Mutating a nanobody against a bacterial SET domain methyltransferase

The target is a bacterial SET domain-containing protein-lysine N-methyltransferase.

Target sequence: MLLVKTKIGLSKLHGIGLFADQFIPKGTKIWEFTPGIDLKFGESELVSMPETIRNFIKGYSYQNNKTKKYILCVDNARFFNHSDQANTEDAENGTSEGATISSVDINLGEELTWNYRLGDASWTERKFLQEL

Starting nanobody, numbered sequentially along its chain: QVQLVESGGGMVQPGGSLRLSCAASGFTFSFYDMSWVRRAPGKGPEWVSYILAFEDITLYADSVKGRFTISRDNAKNTLYLQMNSLKPEDTALYYCARVGPRTKNRDYWGQGTQVTVSS

Co-folded model of the target and the binder:
């Protein structure tokens, strides 16, 4: 779950974004997989579910590169947007399901971003509305 | 397949009102966050408003805040945009969108409905 104060809002990157609601010094733990709150699913579990539930979980989750589990954040962490120039990164000493730290100082009101290309095994290039 | 059909557009004078509707089919409407997006002539798309599936939260662009109201009726699979105090700069093609979060989902949108605000 999120360990810092955040707000959601309209993102310049895509849809809804996650924004800092405090100053966040470089190296701060921003998010950590919290057993009993955050959810994880194996591929076999998802295949056994009704299609509508499976599509929902896969749509809102990321796939951990190491464990290959699908991780569903129950809180607003599900609104992290992608950036190749992200201001957060995976913690080196994280749990098996991981943690996220700030890679720079993050000011109040800045969007929190994560590099899905590096952290999500299910990553595919997302098309944006500009294709309308 | 996912289908989104917008309606309720038209021509109005400045200060007028319109209510847009979006009929959704081909997916479980109540599971998905929904949005209104507009595209003015010669401009790129702009996110206008957003409504969450599971929380009583709505979001608005600053340019429409206080004038527009997004709502949904999950029993009718319908998204709405109430537009009040319309201005010439609100002239655009308005799309209903099912917004895909994260990397795996694509956004889906309909054909749009034209709103024209002119004297």
């Amino acid at each position: 779950m999120l360990l810092v104060k955040t707000k959601i809002g309209l993102s310049k990157l895509h849809g809804i974004g996650l924004f800092a609601d405090q100053f966040i010094p470089k190296g701060t733990k921003i998010w950590e997989f919290t057993p009993g709150i955050d959810l994880k699913f194996g591929e076999s579990e998802l295949v056994s579910m009704p299609e509508t539930i499976r599509n929902f979980i896969k749509g809102y989750s990321y796939q951990n590169n190491k464990t290959k589990k699908y991780i569903l954040c129950v809180d607003n962490a599900r609104f992290f947007n992608h950036s190749d120039q992200a201001n957060t990164e995976d913690a080196e000493n994280g749990t098996s399901e991981g943690a996220t730290i700030s890679s720079v100082d993050i000011n109040l009101g800045e969007e929190l971003t994560w590099n899905y290309r590096l952290g999500d095994a299910s990553w595919t290039e997302r098309k944006f509305l500009q294709e309308l | 397949q996912v289908q989104l059909v917008e309606s309720g557009g038209g021509m109005v004078q400045p200060g007028g009102s319109l209510r847009l509707s979006c009929a959704a089919s081909g997916f479980t409407f109540s599971f998905y966050d929904m949005s209104w997006v507009r595209r003015a002539p010669g401009k790129g798309p702009e996110w206008v408003s957003y409504i969450l599936a599971f929380e009583d939260i709505t979001l608005y662009a600053d340019s429409v805040k206080g004038r527009f109201t997004i709502s949904r009726d999950n029993a009718k699979n319908t998204l709405y945009l109430q537009m009040n105090s319309l201005k010439p700069e609100d002239t655009a093609l308005y799309y209903c969108a099912r917004v895909g979060p994260r990397t795996k989902n694509r956004d889906y949108w309909g054909q749009g409905t034209q709103v024209t605000v002119s004297s």

All structures and outcomes here are computed predictions, with no experimental confirmation.

The first design makes the binder mutations I57L, T103P and N105D. In the starting nanobody, the initial reference, I57 of CDR2 rests on target I8, while in CDR3 T103 grazes target Y116, W123 and R126, and the N105 backbone hydrogen-bonds to that arginine. The complex is predicted to be looser than the reference's. No reliable pose emerges, so the contacts offer no explanation.

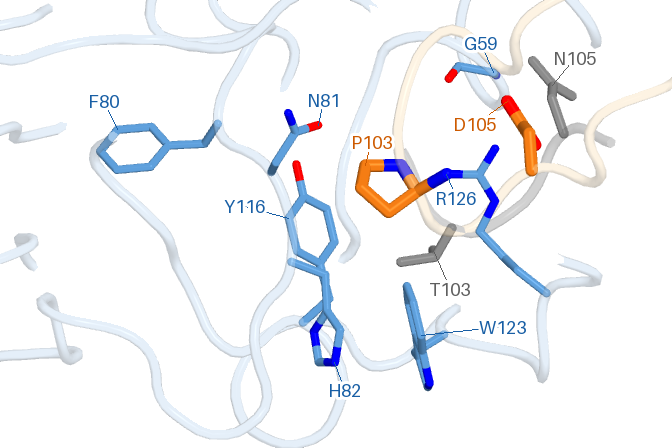
T103P and N105D near target Y116, W123 and R126, with old side chains gray, new ones orange and target residues blue. These views use one predicted model apiece and draw its polar contacts as dashes; a bond that most other predictions lack is treated as absent in the text.

E55S and D107Q replace two acids: E55 in CDR2 forms a salt bridge with target R78, and D107 in CDR3 forms one with target R126 and hydrogen-bonds to target H14. Predicted engagement falls sharply. The binder cannot be placed with confidence, plausibly because both arginines lose their countercharges.

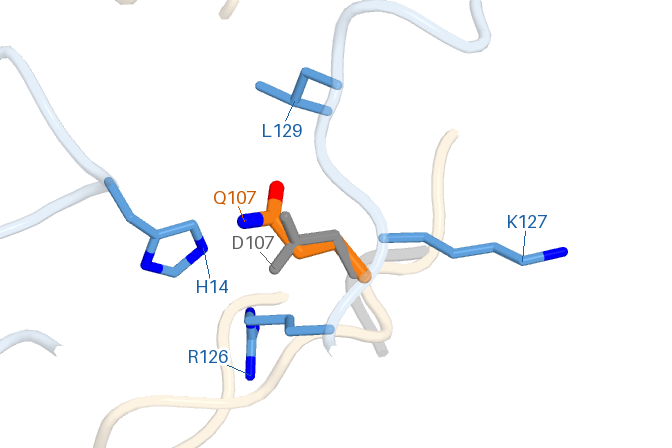
D107Q laid onto the reference pose, beside target H14 and R126.

L59V shortens a CDR2 leucine lying against target G9, L10 and I16, and K104D reverses the charge of a CDR3 lysine bonded to target S122. This form is expected to grip less tightly. V59 loses target L10, as does binder Y50, and D104 only brushes target G59. Framework V37 and W47 also leave target L129. Valine may be too short for this hydrophobic patch.

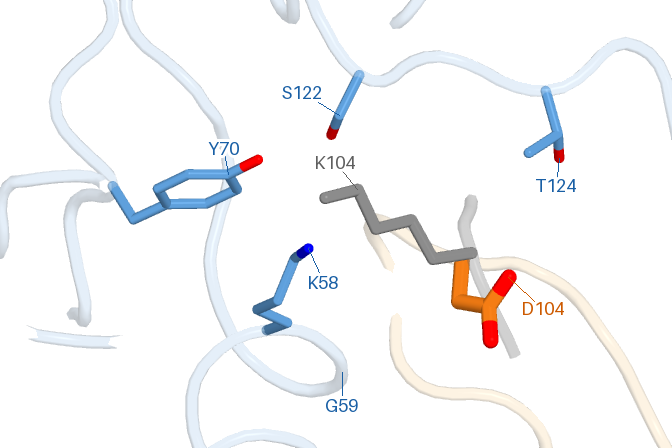
K104D with target K58, G59 and S122.

T28M, E55Y and K104Q alter a CDR1 threonine that skims target T52, the acid paired with target R78 and the lysine bonded to target S122. With these in place, modelled engagement is worse. The pose is uncertain, but tyrosine cannot form a salt bridge, which may contribute.

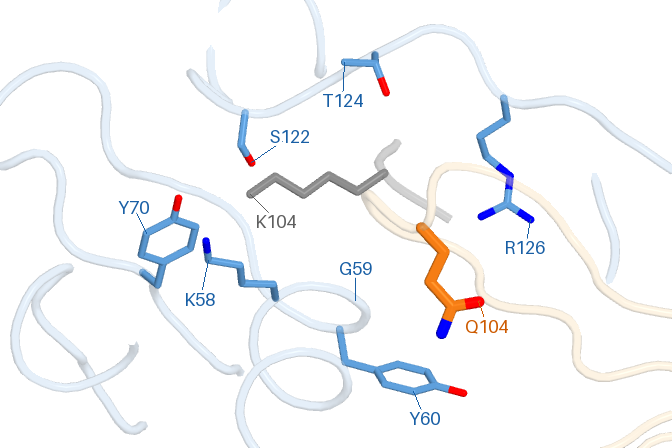
K104Q with target G59, S122 and R126.

L59S, R102Y and K104E change the leucine on target G9, L10 and I16, the lysine on target S122, and a CDR3 arginine that lies against target R78 and hydrogen-bonds to target Y116 and, through its backbone, R126. The variant is predicted to be far less able to bind. It has no dependable pose; lost hydrophobic surface and lost arginine contacts are both possible causes.

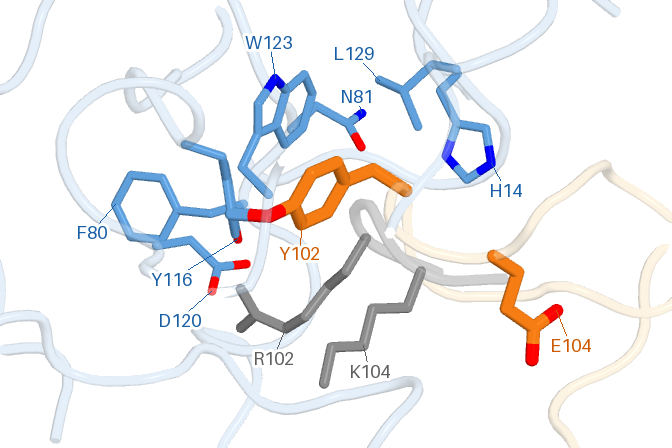
R102Y and K104E among target H14, Y116, D120 and W123.

E55Y and N105D pair mutations at the salt bridge to target R78 and the backbone bond to target R126. The computed complex is looser than the reference's. Its geometry is unresolved, though aspartate retains the backbone groups of asparagine, making the missing salt bridge the simpler suspect.

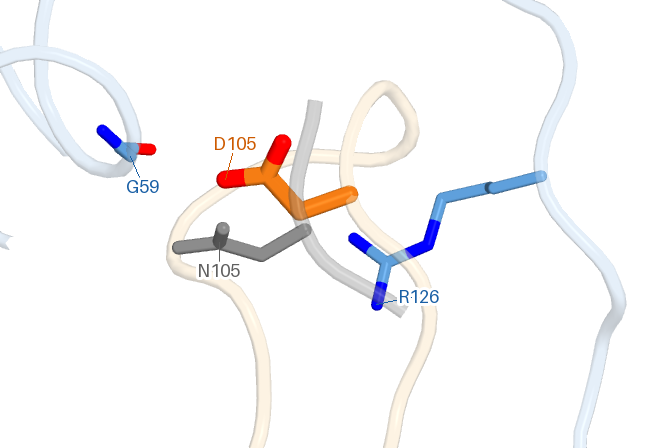
N105D beside target G59 and R126.

D33Y and L52Y put tyrosines where D33 of CDR1 lightly meets target Y60 and F79, and where L52 of CDR2 sits against target I16 and F79. The predicted effect is a large drop in engagement. No convincing pose results, perhaps because the rings are too bulky beside target F79.

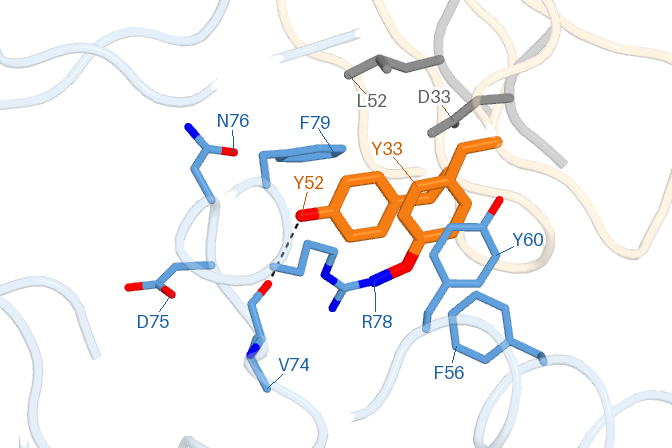
D33Y and L52Y near target Y60, R78 and F79.

F31Y adds a hydroxyl to a CDR1 ring resting on target I53 and F56, while G100H adds a side chain where CDR3 grazes target H14 and R126. This form is expected to grip far less tightly. Without a trustworthy pose, the cause remains unclear.

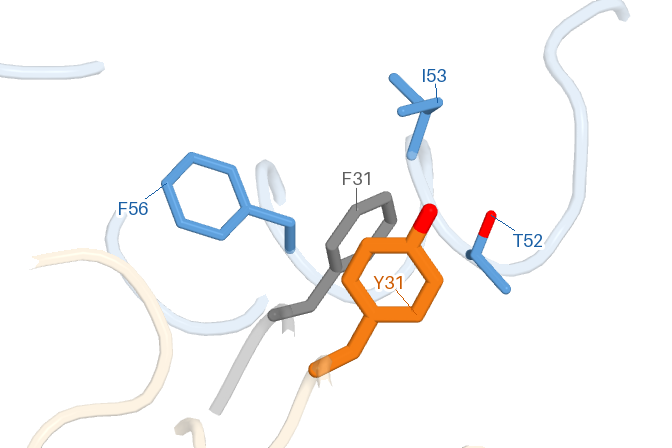
F31Y beside target T52, I53 and F56.

Y32R, L52I and E55D change a CDR1 tyrosine with no persistent contact, the leucine on target I16 and F79, and the glutamate paired with target R78. Modelled engagement is far worse. Placement is again uncertain. The shorter acid or the differently branched isoleucine may fit poorly, although the added arginine could equally be responsible.

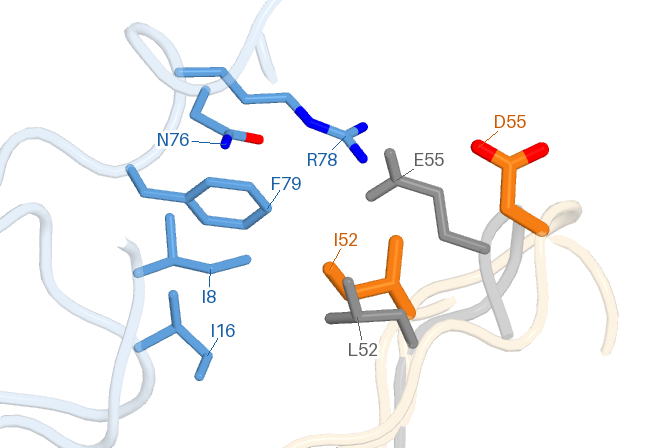
L52I and E55D near target I16, R78 and F79.

F31D removes the ring on target I53 and F56, and G100F adds one at the glycine near target H14 and R126. The variant is predicted to bind better and becomes the reference. In a shifted pose, D31 hydrogen-bonds to target T52 and F100 lies against target K58 and G59. Binder F54 also reaches T52, and binder R102 and K104 bond to the target backbone at S61 and L13, respectively, while some packing on target I8 and L129 goes. The new contacts apparently outweigh those lost, but neither mutation can be credited alone.

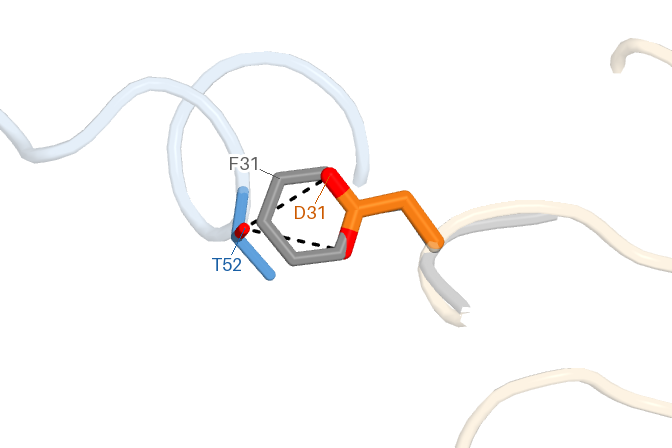
F31D beside target T52, with the old binder laid onto the new pose.

L52P and K104Y replace the leucine on target I16 and a lysine that now bonds to the target L13 backbone and touches target H14 and F128. The complex is predicted to be looser than the new reference's. Y104 keeps those contacts and adds a bond to the target H14 backbone, whereas P52 scarcely reaches I16. The proline, which may also distort CDR2, is the likelier cause.

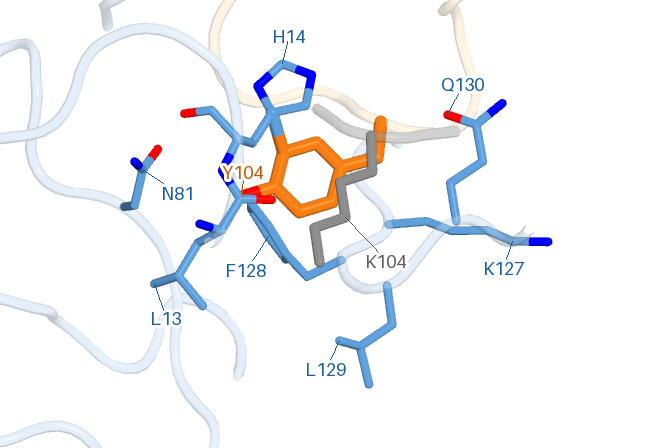
K104Y with target L13, H14 and F128.

F100G, T103P and N105D remove the ring on target K58 and G59, a threonine now bonded to target R126, and an asparagine skimming target E125, R126, K127 and L129. Computed engagement is greatly reduced. The pose moves: P103 meets target H14 and W123, the G100 and D105 backbones bond to target H14 and R126, respectively, and binder D107 loses its bond to H14. New backbone bonds seem not to compensate for the missing ring and side-chain bonds.

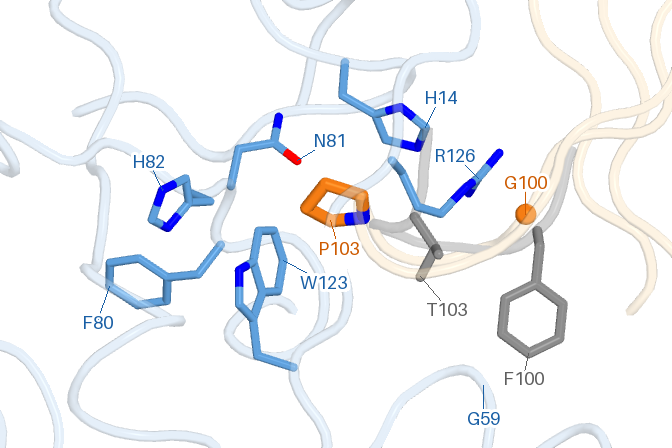
T103P and F100G near target H14, G59, W123 and R126.

D31N, F100G and N105D change the acid bonded to target T52, the ring on target K58 and G59, and the asparagine near target R126. This form is expected to grip less tightly. All three new residues make only glancing contact, and the binder shifts, regaining target I8 while its F54 leaves target T52. This suggests that D31, F100 or both help hold the reference pose.

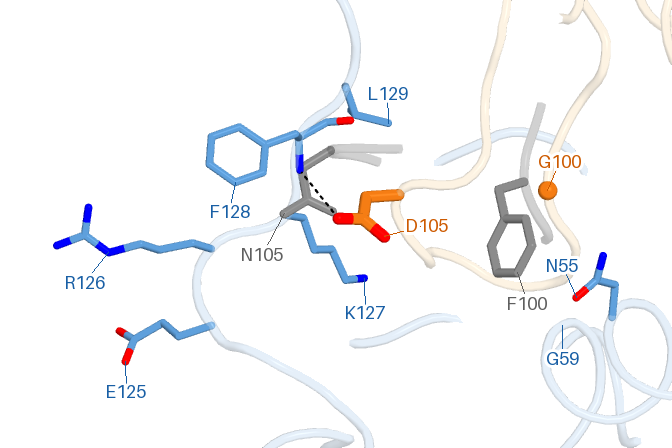
N105D and F100G near target N55, G59 and R126.

D31N, D33Q and P101A alter two CDR1 acids, hydrogen-bonded to target T52 and Y60, respectively, and a CDR3 proline that sits on target G59 and Y60 with its backbone bonded to target R126. With these in place, predicted engagement is far worse. No pose is well defined, possibly because target Y60 has two partners disturbed at once.

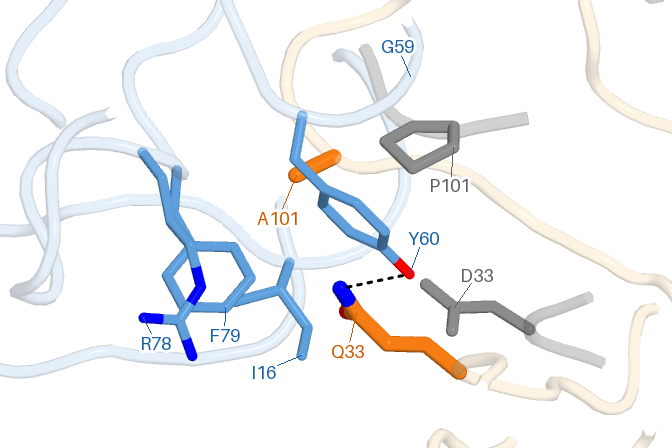
P101A and D33Q around target G59, Y60 and F79.

N105D and D107E change the asparagine that skims target R126 and its neighbours, and lengthen the acid bonded to target H14. The variant is predicted to be better able to bind, and both mutations join the reference. D105 rests on target T124, and E107 keeps H14. As the pose shifts, binder D31, P101 and W109 gain target N55, F79 and F128, respectively, although binder R102 loses its bonds to target S61 and Y116. The longer acid may let the binder resettle while holding H14, but its effect is not isolated.

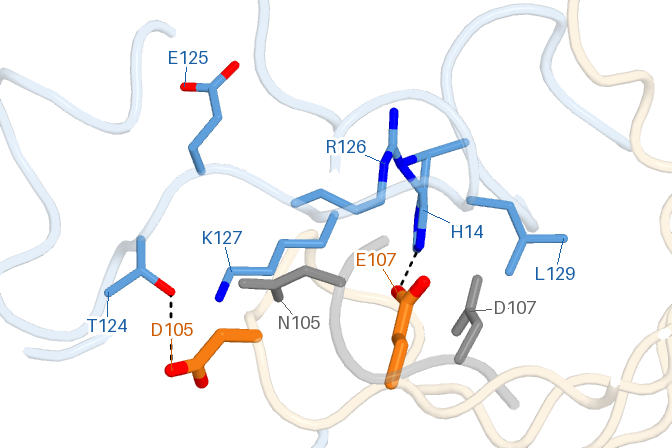
D107E and N105D with target H14, T124 and R126.

D56N in CDR2 and T103P and K104P in CDR3 affect residues that now do little at the interface: only K104 brushes the target, at R126. The modelled complex is tighter, and all three mutations are carried forward. P103 lies on target F128, P104 lies on target K58, and the backbones of binder R102 and P103 bond to target R126. N56 makes no lasting contact, and binder L52 leaves target I16. Adjacent prolines may stiffen the loop in a shape that suits this surface.

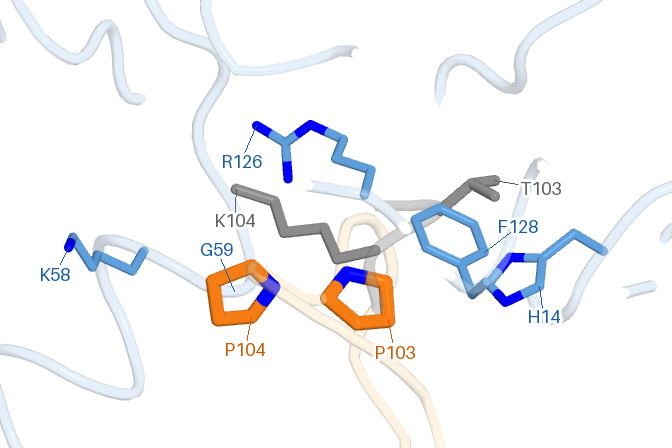
K104P and T103P with target K58, R126 and F128, the old binder laid onto the new pose.

P101S and R106F replace the proline against target Y60 and F79 and a CDR3 arginine grazing target K127, F128 and E131. Predicted engagement falls far below the reference's. S101 keeps only Y60, and in a shifted pose F106 lands on target L10, G15 and I16. Serine may relax the loop, while the new ring may compete with CDR2 for that patch.

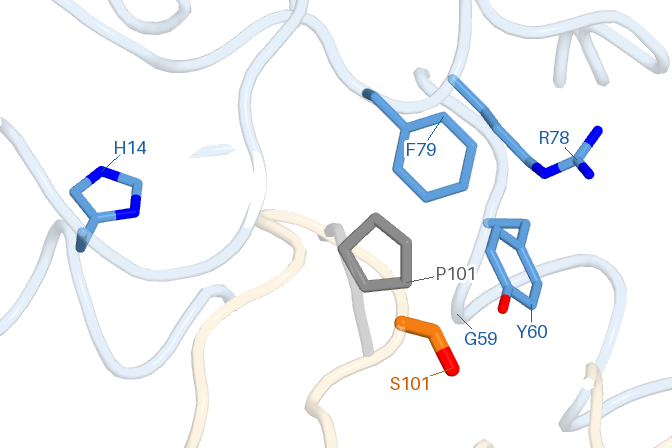
P101S beside target Y60 and F79.

R102H and P104Q change the proline on target K58 and an arginine that lies along target R78 and hydrogen-bonds to target G59, A77, Y116 and R126. This form is expected to grip far less tightly. H102 bonds to target G59, D120 and R126 but loses A77 and R78, and Q104 turns to target W123. The pose shifts, costing binder D33 its bond to target Y60 and binder W47 its packing on target H14 and G15. The new contacts probably come at the expense of the wider fit.

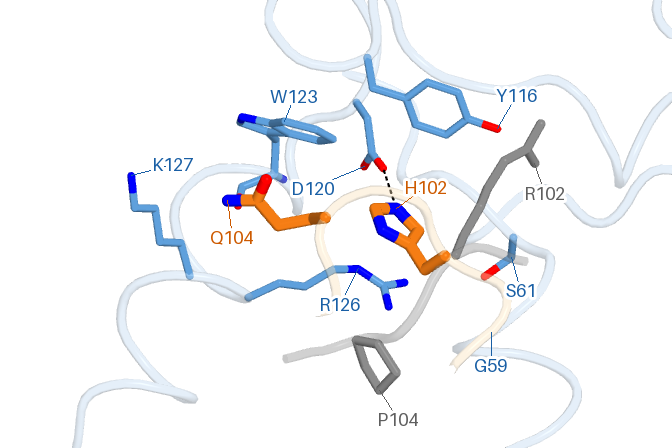
R102H and P104Q among target G59, Y116, D120, W123 and R126.

The best design overall carries F31D, D56N, G100F, T103P, K104P, N105D and D107E. It is predicted to bind far better than the starting nanobody, with a confidently modelled interface.

Final sequence: QVQLVESGGGMVQPGGSLRLSCAASGFTFSDYDMSWVRRAPGKGPEWVSYILAFENITLYADSVKGRFTISRDNAKNTLYLQMNSLKPEDTALYYCARVFPRPPDREYWGQGTQVTVSS

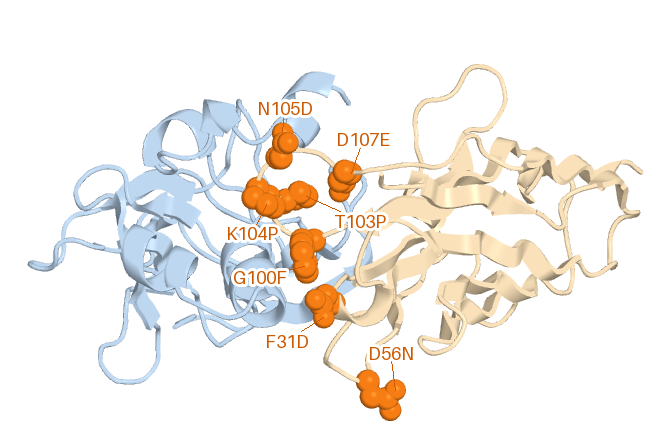
The whole final complex, with the target pale blue, the binder pale orange and side chains that differ from the start as orange spheres.

The predictions favor a binder whose CDR3 carries much of the interface: an aromatic F100 on target N55, G59 and Y60, a proline at 101 on target Y60 and F79, and a long arginine at 102 reaching target A77, R78 and Y116. Prolines at 103 and 104 meet target F128 and K58, the D105 backbone pairs with target K127 and F128, and glutamate at 107 holds target H14. Elsewhere they favor binder acids at 31, 33 and 55, facing target T52, Y60 and R78, with binder Y50 and L59 covering hydrophobic target L10 and I16, and binder F54 on target F56.

They disfavor replacing binder D33, L52, E55, P101 or R102, shortening L59, or returning F100 to glycine, although each change is seen only alongside others. Context also matters: T103P and N105D occur in both weaker and stronger predicted binders, so each is best judged together with the rest of its loop.